Mutations in an antibody Fv against a HicB-like antitoxin

The target was a bacterial HicB-like antitoxin domain-containing protein, with the sequence: MQRRFKVILEKNDSNGYTVTVPALPGCVTQGKNKSEALERIREAIQGYLEALEIEGLPMPESDIDVAEVEVAYGV

The starting Fv, with its heavy chain (HC) and light chain (LC) each numbered sequentially, was: VH: QVQLVQSGAEVKKPGASVKVSCKASGYTFTYFDIHWVRQAPGQGLEWMGWIFPKSGSTNYAQKVQGRVTMTADTSTSTAYMDLRSLRSDDTAVYYCARFTSFFGLNVWGQGTTVTVSS VL: DIVMTQTPLSLSVTPGQPASISCKSSQSLVISNGINLLYWYLQKPGQPPQLLIYEASNRASGVPDRFSGSGSGTDFTLKISRVEAEDVGIYYCMQTRQDTYTFGQGTKVEIK

Co-folded model of the target and the binder:
């Protein structure tokens, strides 16, 4: 079964990326570049969901929405 | 049942190498990092590094950088830690532990005692 | 590396009395969604460490409710509301906020 999860990539202090998953609180990983970070978060999501299942904890029901808004700022 | 089972105790001389194995079962091996943590006699826990089994990517603690190699065999669900140029202060119990993004290091191996003596 | 400092390093407790262990980090452990990447472990004599608290405040499966974790940012506390004989051992905090994980020095809890 395929499920889609939105992720947030943020540059970290070591020029790599920290990745979080808004729909999965506490699901975090890191990677040296975007490609590695995305590979690692895919597996981290699978592991997160598997660990919830093994522990008998509730599964998240839905993902979140992301939008962009344009604003005027500064001069 | 999620388990990590480590190889048996080792006695080594200074300058030698040791390779500790950690066999995983009861879960999808490629979904989780494997961490190595050691504990010298009467001392606290010292993190050594992790391996991401799917890619073989690793990250090592600064103190052991250059002397340690961590590997994983996804076909046997086994992680390995190879520590070279052993010194007497490498005498410790070596643990492997599975990292879960949510639960942290929630599954630990039984430990492998490595003794380095002349 | 993020330095984790535990206080006290040793604690002697009368059975049934509360105990409190502090863990302070040299850098904030909170991520952008408010989660603190801080974990508590108990190592009982002769055993590997076992997880007590994950992400600062959540009890691991099978951990009695007399254990509680609190704190945010750089200051964290583990509390045992009533210490029992089975709680003897060394308690460690650990951070996963960076790629290099670090433990506190440990707090030995004994029954007096």
């Amino acid at each position: 079964m395929q499920r889609r999860f939105k992720v947030i990539l943020e540059k970290n202090d070591s020029n790599g990326y920290t990745v979080t998953v808004p729909a999965l609180p506490g699901c975090v990983t890191q990677g040296k570049n975007k490609s590695e970070a995305l590979e690692r978060i895919r597996e981290a999501i699978q592991g997160y969901l598997e660990a919830l299942e093994i522990e008998g904890l509730p599964m998240p029901e839905s993902d979140i929405d992301v939008a962009e808004v344009e604003v005027a700022y500064g001069v | 049942q999620v388990q990590l089972v480590q190889s048996g105790a080792e006695v080594k001389k200074p300058g030698a190498s040791v390779k500790v194995s950690c066999k995983a079962s009861g879960y999808t091996f490629t979904y989780f990092d494997i961490h190595w943590v050691r504990q010298a006699p009467g001392q606290g826990l010292e993190w050594m590094g992790w391996i991401f089994p799917k890619s073989g990517s690793t990250n090592y603690a600064q103190k052991v950088q250059g002397r340690v190699t961590m590997t994983a065999d996804t076909s046997t669900s086994t992680a390995y830690m190879d520590l070279r140029s052993l010194r007497s202060d490498d005498t410790a119990v070596y643990y492997c532990a599975r990292f879960t993004s949510f639960f942290g290091l929630n599954v630990w191996g039984q430990g492998t005692t490595v003794t380095v003596s002349s | 590396d993020i330095v984790m400092t535990q206080t006290p390093l040793s604690l002697s407790v009368t059975p049934g009395q509360p105990a409190s262990i502090s863990c302070k980090s040299s850098q904030s452990l909170v991520i952008s969604n408010g989660i603190n990447l801080l974990y508590w472990y108990l190592q009982k004599p002769g055993q590997p460490p076992q997880l007590l608290i994950y992400e600062a405040s959540n009890r691991a499966s099978g951990v009695p409710d007399r254990f509680s974790g609190s704190g945010s940012g750089t200051d964290f506390t583990l509390k045992i509301s009533r210490v029992e004989a089975e709680d003897v051992g060394i308690y460690y905090c650990m951070q996963t906020r960076q790629d290099t994980y670090t433990f506190g020095q440990g707090t030995k809890v004994e029954i007096k």

All structures and mutation effects described here were computed, and none was measured in an experiment.

HC F32K, in CDR-H1, was predicted to disfavor binding to the target. The phenylalanine had rested against target G47, a helix position where the lack of a side chain leaves room for a flat ring. A flexible, charged lysine probably suited that surface less well, although the variant could not be placed reliably enough to tell.

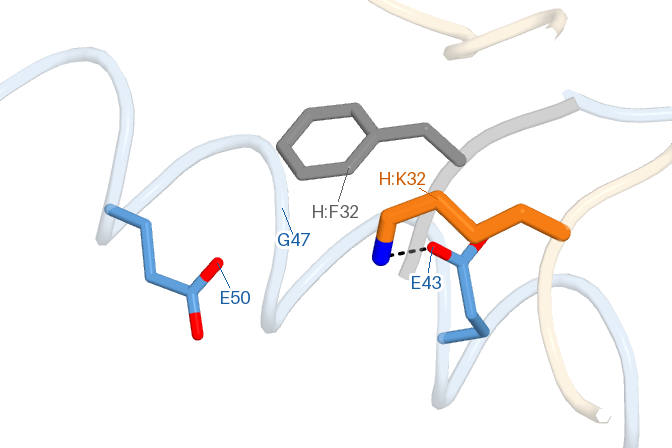
HC F32K is shown with the old side chain in gray, the new one in orange, and target E43, G47 and E50 in blue. These views use one predicted model apiece and draw its polar contacts as dashes; the text follows the consensus of the predictions, so the two can differ.

As far as predicted binding went, LC D99N in CDR-L3 was neutral. The aspartate's backbone had hydrogen-bonded to target Q30. Asparagine instead bonded to target N12 and touched target S14, which also gained a hydrogen bond from LC Q98. The exchange apparently evened out, and the starting design was kept.

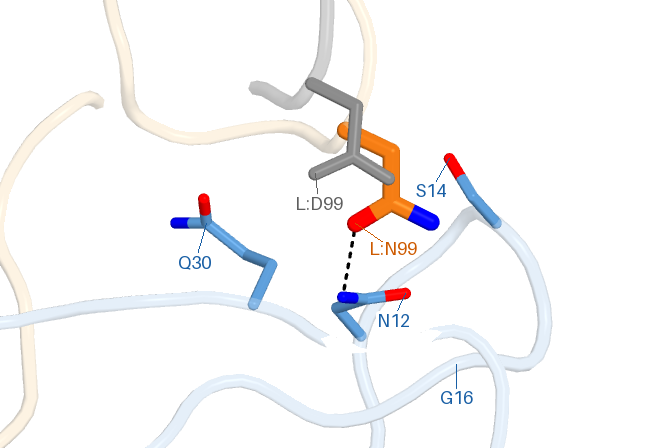
LC D99N is shown with target N12, S14 and Q30.

The LC D99L variant was expected to bind the target better. Leucine lay along target Q30, G31 and K32, suggesting that covering this stretch with a nonpolar side chain was worth more than the contacts of either small polar residue. This became the best design so far.

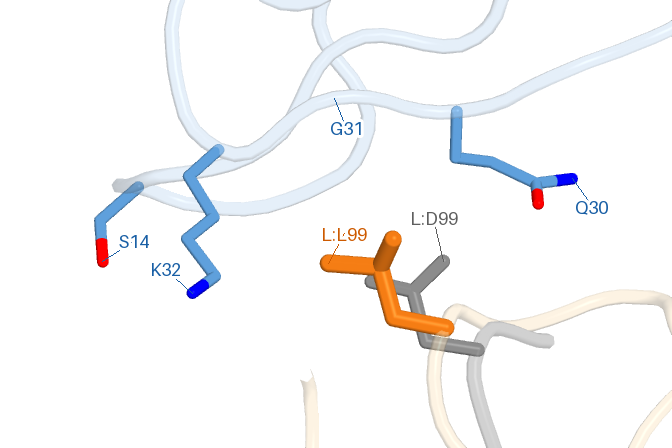
LC D99L is shown beside target Q30, G31 and K32.

HC F32Y was evaluated next, and the prediction was strongly favorable. The ring stayed against target G47 and also met target E50, while the residue gained hydrogen bonds to E50 and the G47 backbone. Tyrosine differs from phenylalanine only by a hydroxyl, so it probably added polar anchoring without sacrificing the ring's fit. It was carried forward with LC D99L.

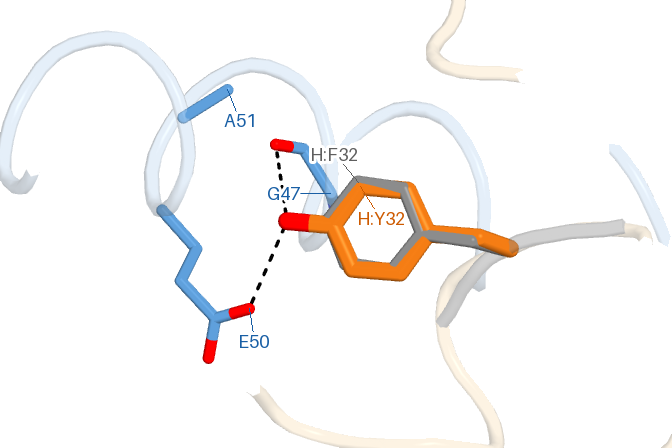
HC F32Y is shown with target G47, E50 and A51.

For LC I31N, in CDR-L1, the computed verdict was a greatly impaired binder. Isoleucine had made a hydrophobic contact with V28 on a target strand, whereas asparagine only grazed target T20 and V28. LC N33 reached target T20, but LC L37 lost target V28 and LC E55 lost target G26. The patch around the valine seemed to need a nonpolar partner.

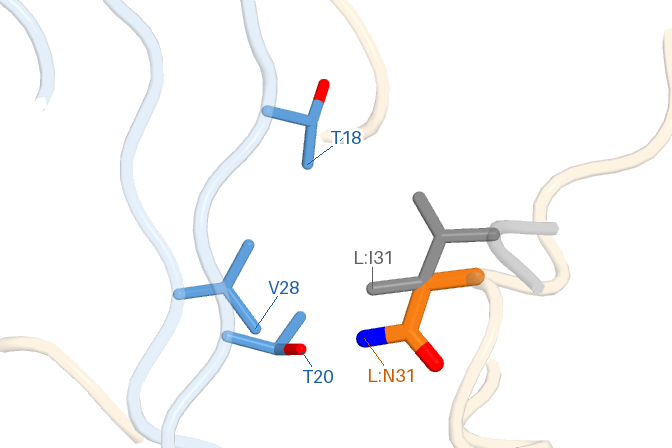
LC I31N is shown near target T18, T20 and V28.

HC Y31I/LC S61R was predicted to weigh heavily against binding. The tyrosine had covered target Q46, G47 and E50 and hydrogen-bonded to Q46; isoleucine touched target E43 instead, and HC T28 lost its bonds to target E50. The new arginine formed a salt bridge with target E55, which serine had only brushed. The CDR-H1 losses may have outweighed that bridge, but neither mutation was tested alone.

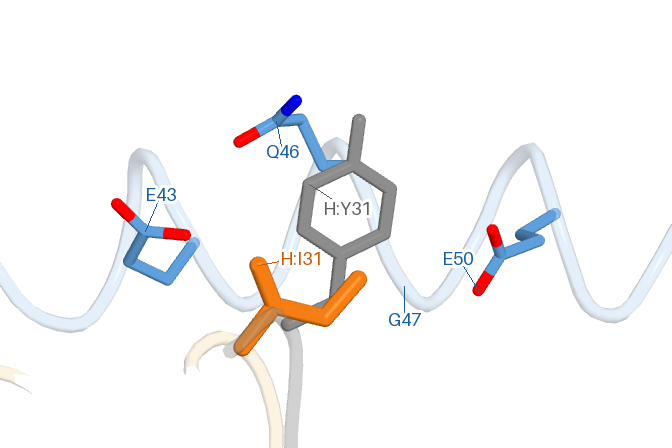
HC Y31I is shown with target E43, Q46, G47 and E50.

In terms of modelled binding, HC W50S in CDR-H2 was highly detrimental. Tryptophan had lain against target R40, and its broad aromatic face is a natural partner for arginine. Serine, probably too short to reach, made no lasting contact. Nearby, HC F52 lost target E39 and HC S57 lost its hydrogen bond to target E36.

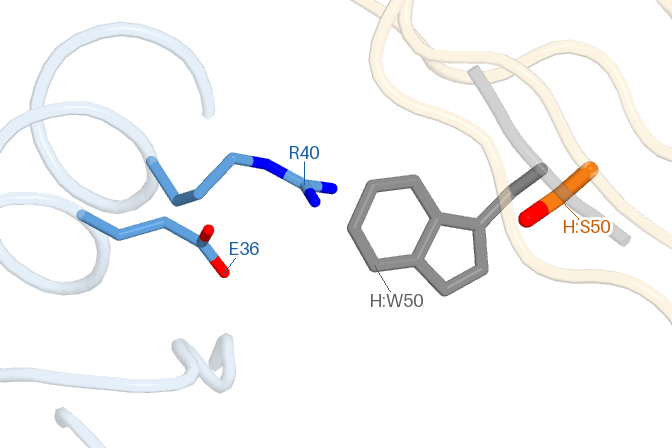
HC W50S is shown beside target E36 and R40.

The HC Y32R variant was expected to bind far worse. It gave no trustworthy bound structure, so its contacts could not be read. Removing the ring and hydroxyl that had engaged target G47 and E50 was the likely cost and, as with lysine, a positive charge near the glutamate was no substitute.

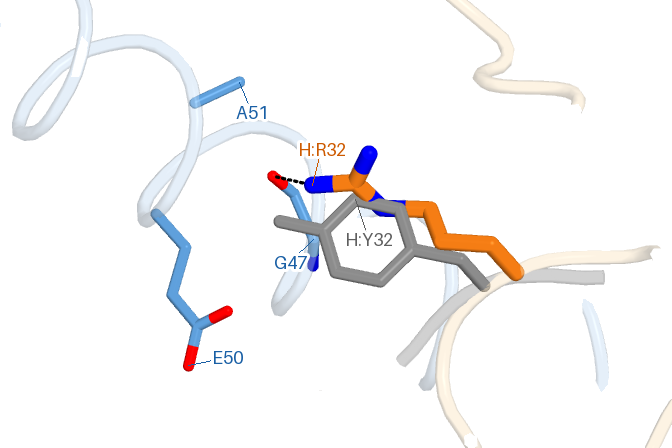
HC Y32R is shown with target G47, E50 and A51.

HC T28L, in CDR-H1, was assessed, and the computed call was strongly unfavorable. Threonine had hydrogen-bonded to target E50 through both its backbone and its side chain. Leucine is bulkier and has no hydroxyl, either of which might have mattered, but the variant's placement was too uncertain to confirm a cause.

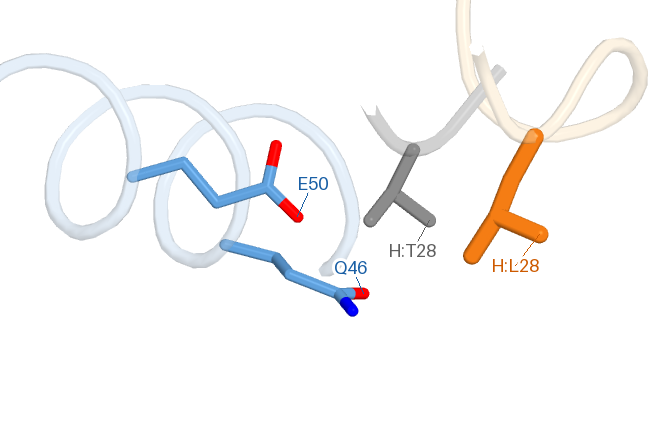
HC T28L is shown near target Q46 and E50.

For HC F102E, in CDR-H3, the prediction was a much poorer binder. Phenylalanine had contacted target G26 and Y48, and glutamate kept only Y48. LC I31 also lost target V28, and LC E55 lost target G26. Placing a charge on this largely nonpolar surface without a compensating partner was probably costly.

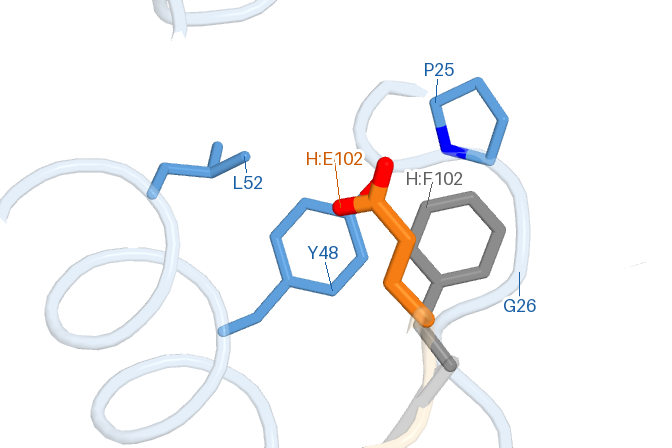
HC F102E is shown with target P25, G26, Y48 and L52.

HC S57G/LC L99Y disfavored binding in the model. Glycine removed the CDR-H2 hydrogen bond to target E36. Tyrosine kept the leucine's contacts and added bonds to the backbone of target G31 and K32, but elsewhere HC F52 lost target R40 and HC D33 came close to the like-charged target E43. Added hydrogen bonds thus did not guarantee a gain, though the two mutations' effects could not be separated.

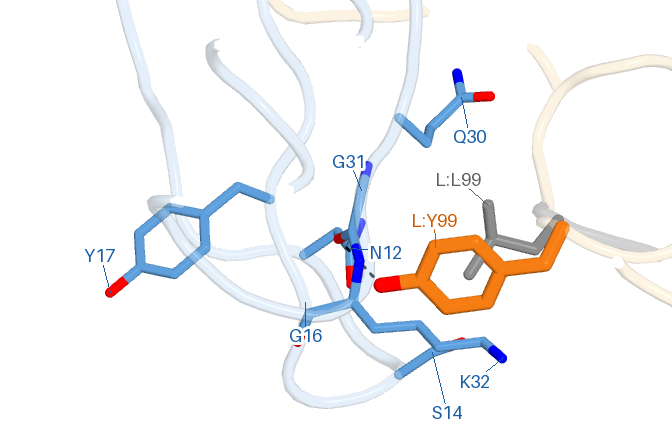
LC L99Y is shown beside target Q30, G31 and K32.

As far as predicted binding went, HC Y31H/F102P was beneficial. Histidine stayed against target Q46 and G47, gave up target E50, and hydrogen-bonded to target E43 in place of Q46. Proline preserved the contacts with target G26 and Y48, while HC S101 gained target C27 and HC F103 traded target A51 for Y48. Proline may have stiffened CDR-H3 in a useful shape, but the credit belonged to the pair, and both joined the best design so far.

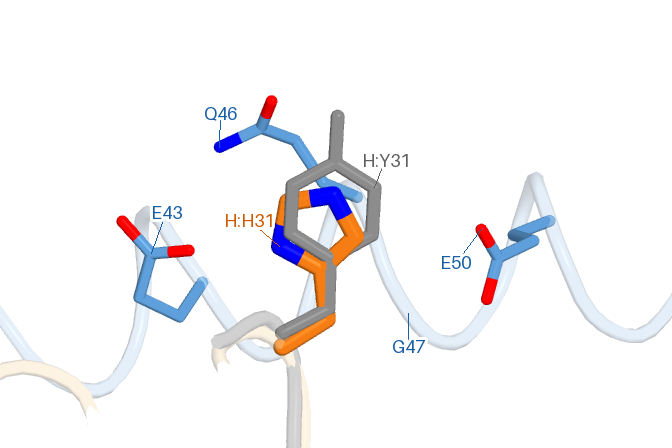
HC Y31H is shown with target E43, Q46, G47 and E50.

The HC H31Y/P102R variant was expected to bind much more weakly. Tyrosine recovered its earlier contacts at the expense of the bond to target E43. Arginine hydrogen-bonded to target Y48 and the backbone of target P25 and G26, yet HC S101 lost target C27 and HC F103 lost target Y48. Since tyrosine had been tolerated before, a charge at HC 102 was a plausible cause, though not an isolated one.

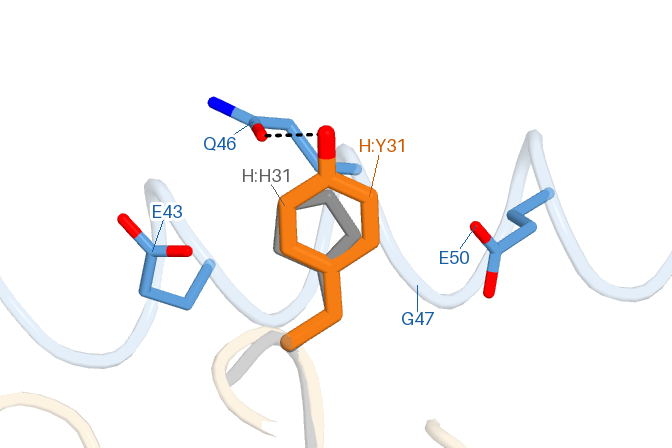
HC H31Y is shown near target E43, Q46, G47 and E50.

HC T28V was evaluated, and the prediction was unfavorable. Valine kept the backbone hydrogen bond to target E50 and rested against that residue, but the side-chain bond disappeared, as did the contact of HC F103 with target Y48. Valine is nearly threonine's shape with a methyl replacing the hydroxyl, so the comparison pointed to the hydroxyl as the useful feature.

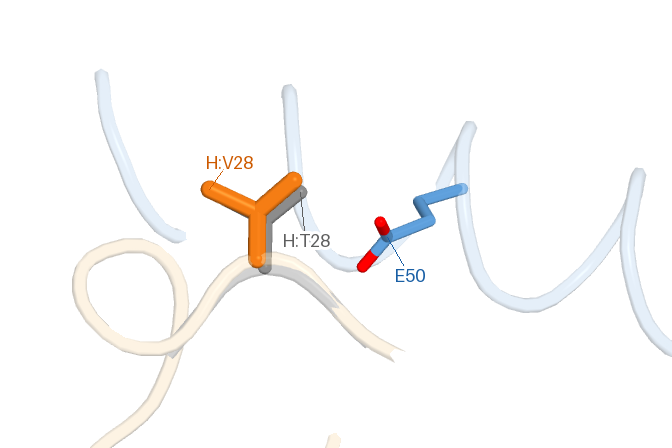
HC T28V is shown beside target E50.

For HC H31Y/T58Y, the computed verdict was an impaired binder. HC 31 lost its bond to target E43, and HC 58 in CDR-H2, whose backbone had bonded to target K32, now only skimmed it. The salt bridge from HC K54 to target E43 and the bond from HC S57 to target E36 also vanished. This thinner polar network probably explained the decline, whichever mutation caused it.

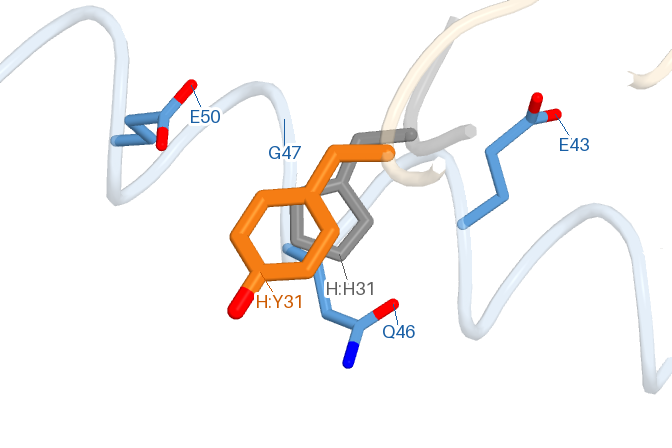
HC H31Y is shown with target E43, Q46, G47 and E50.

HC F52L, in CDR-H2, was predicted to disfavor binding strongly. Leucine touched target E39, R40 and E43 just as phenylalanine had, so its own contacts did not explain the result. Although HC S55 gained a bond to target E39, HC H31 and K54 lost interactions with target E43, and the acidic HC D33 drew close to it. The ring may have helped position these neighbors.

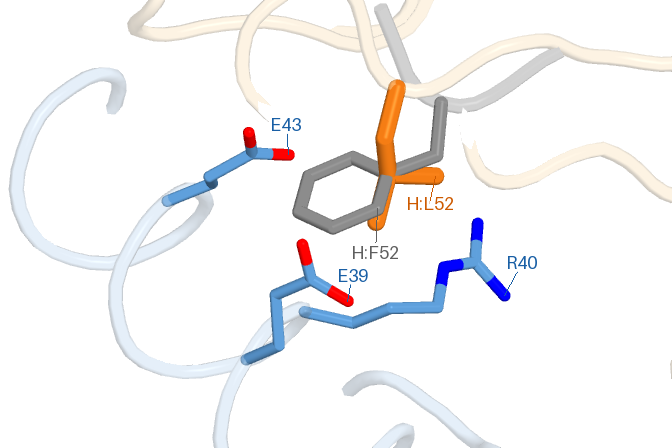
HC F52L is shown beside target E39, R40 and E43.

In terms of modelled binding, HC T30L in CDR-H1 was neutral. Both threonine and leucine made only glancing contact with target E43, so there was probably little to gain or lose. The mutation was not kept.

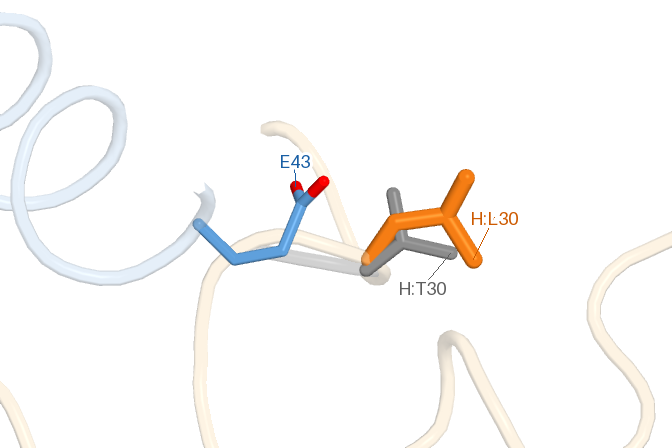
HC T30L is shown near target E43.

The best design overall carried HC Y31H/F32Y/F102P and LC D99L, and was predicted to bind far better than the start, with a confidently modelled interface. Its sequence was: VH: QVQLVQSGAEVKKPGASVKVSCKASGYTFTHYDIHWVRQAPGQGLEWMGWIFPKSGSTNYAQKVQGRVTMTADTSTSTAYMDLRSLRSDDTAVYYCARFTSPFGLNVWGQGTTVTVSS VL: DIVMTQTPLSLSVTPGQPASISCKSSQSLVISNGINLLYWYLQKPGQPPQLLIYEASNRASGVPDRFSGSGSGTDFTLKISRVEAEDVGIYYCMQTRQLTYTFGQGTKVEIK

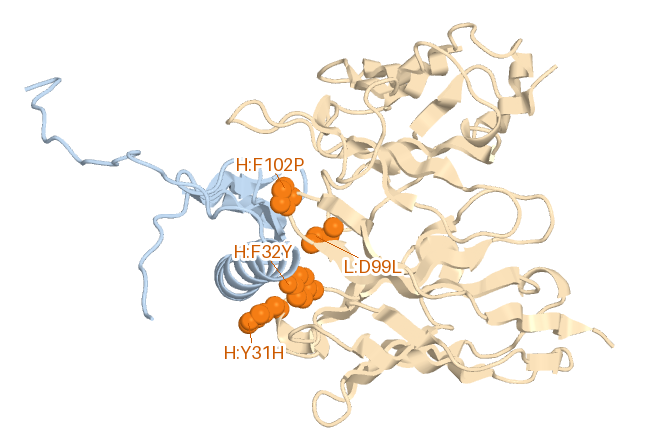
The whole final complex is shown with the target in pale blue, the binder in pale orange, and the side chains that differ from the start as orange spheres.

Taken together, the predictions favored a binder that met the target's helical face with rings and well-placed hydrogen bonds. Around target G47 and E50, that meant tyrosine at HC 32 and threonine at HC 28. Around target R40 and E43, it meant the aromatic HC W50 and F52, accompanied by salt bridges from HC D33 and K54, which were never varied. Histidine at HC 31 was favored together with proline at HC 102, which faced target G26 and Y48. Along the target's strands, the predictions preferred aliphatic side chains: isoleucine at LC 31 against target V28, and leucine at LC 99 along target Q30 to K32.

They argued against long positive side chains at HC 32, charge at HC 102, loss of the HC 28 hydroxyl, smaller nonaromatic residues at HC 50 or 52, and a small polar residue at LC 31. New hydrogen bonds or salt bridges were often not enough to improve predicted binding when established contacts elsewhere gave way.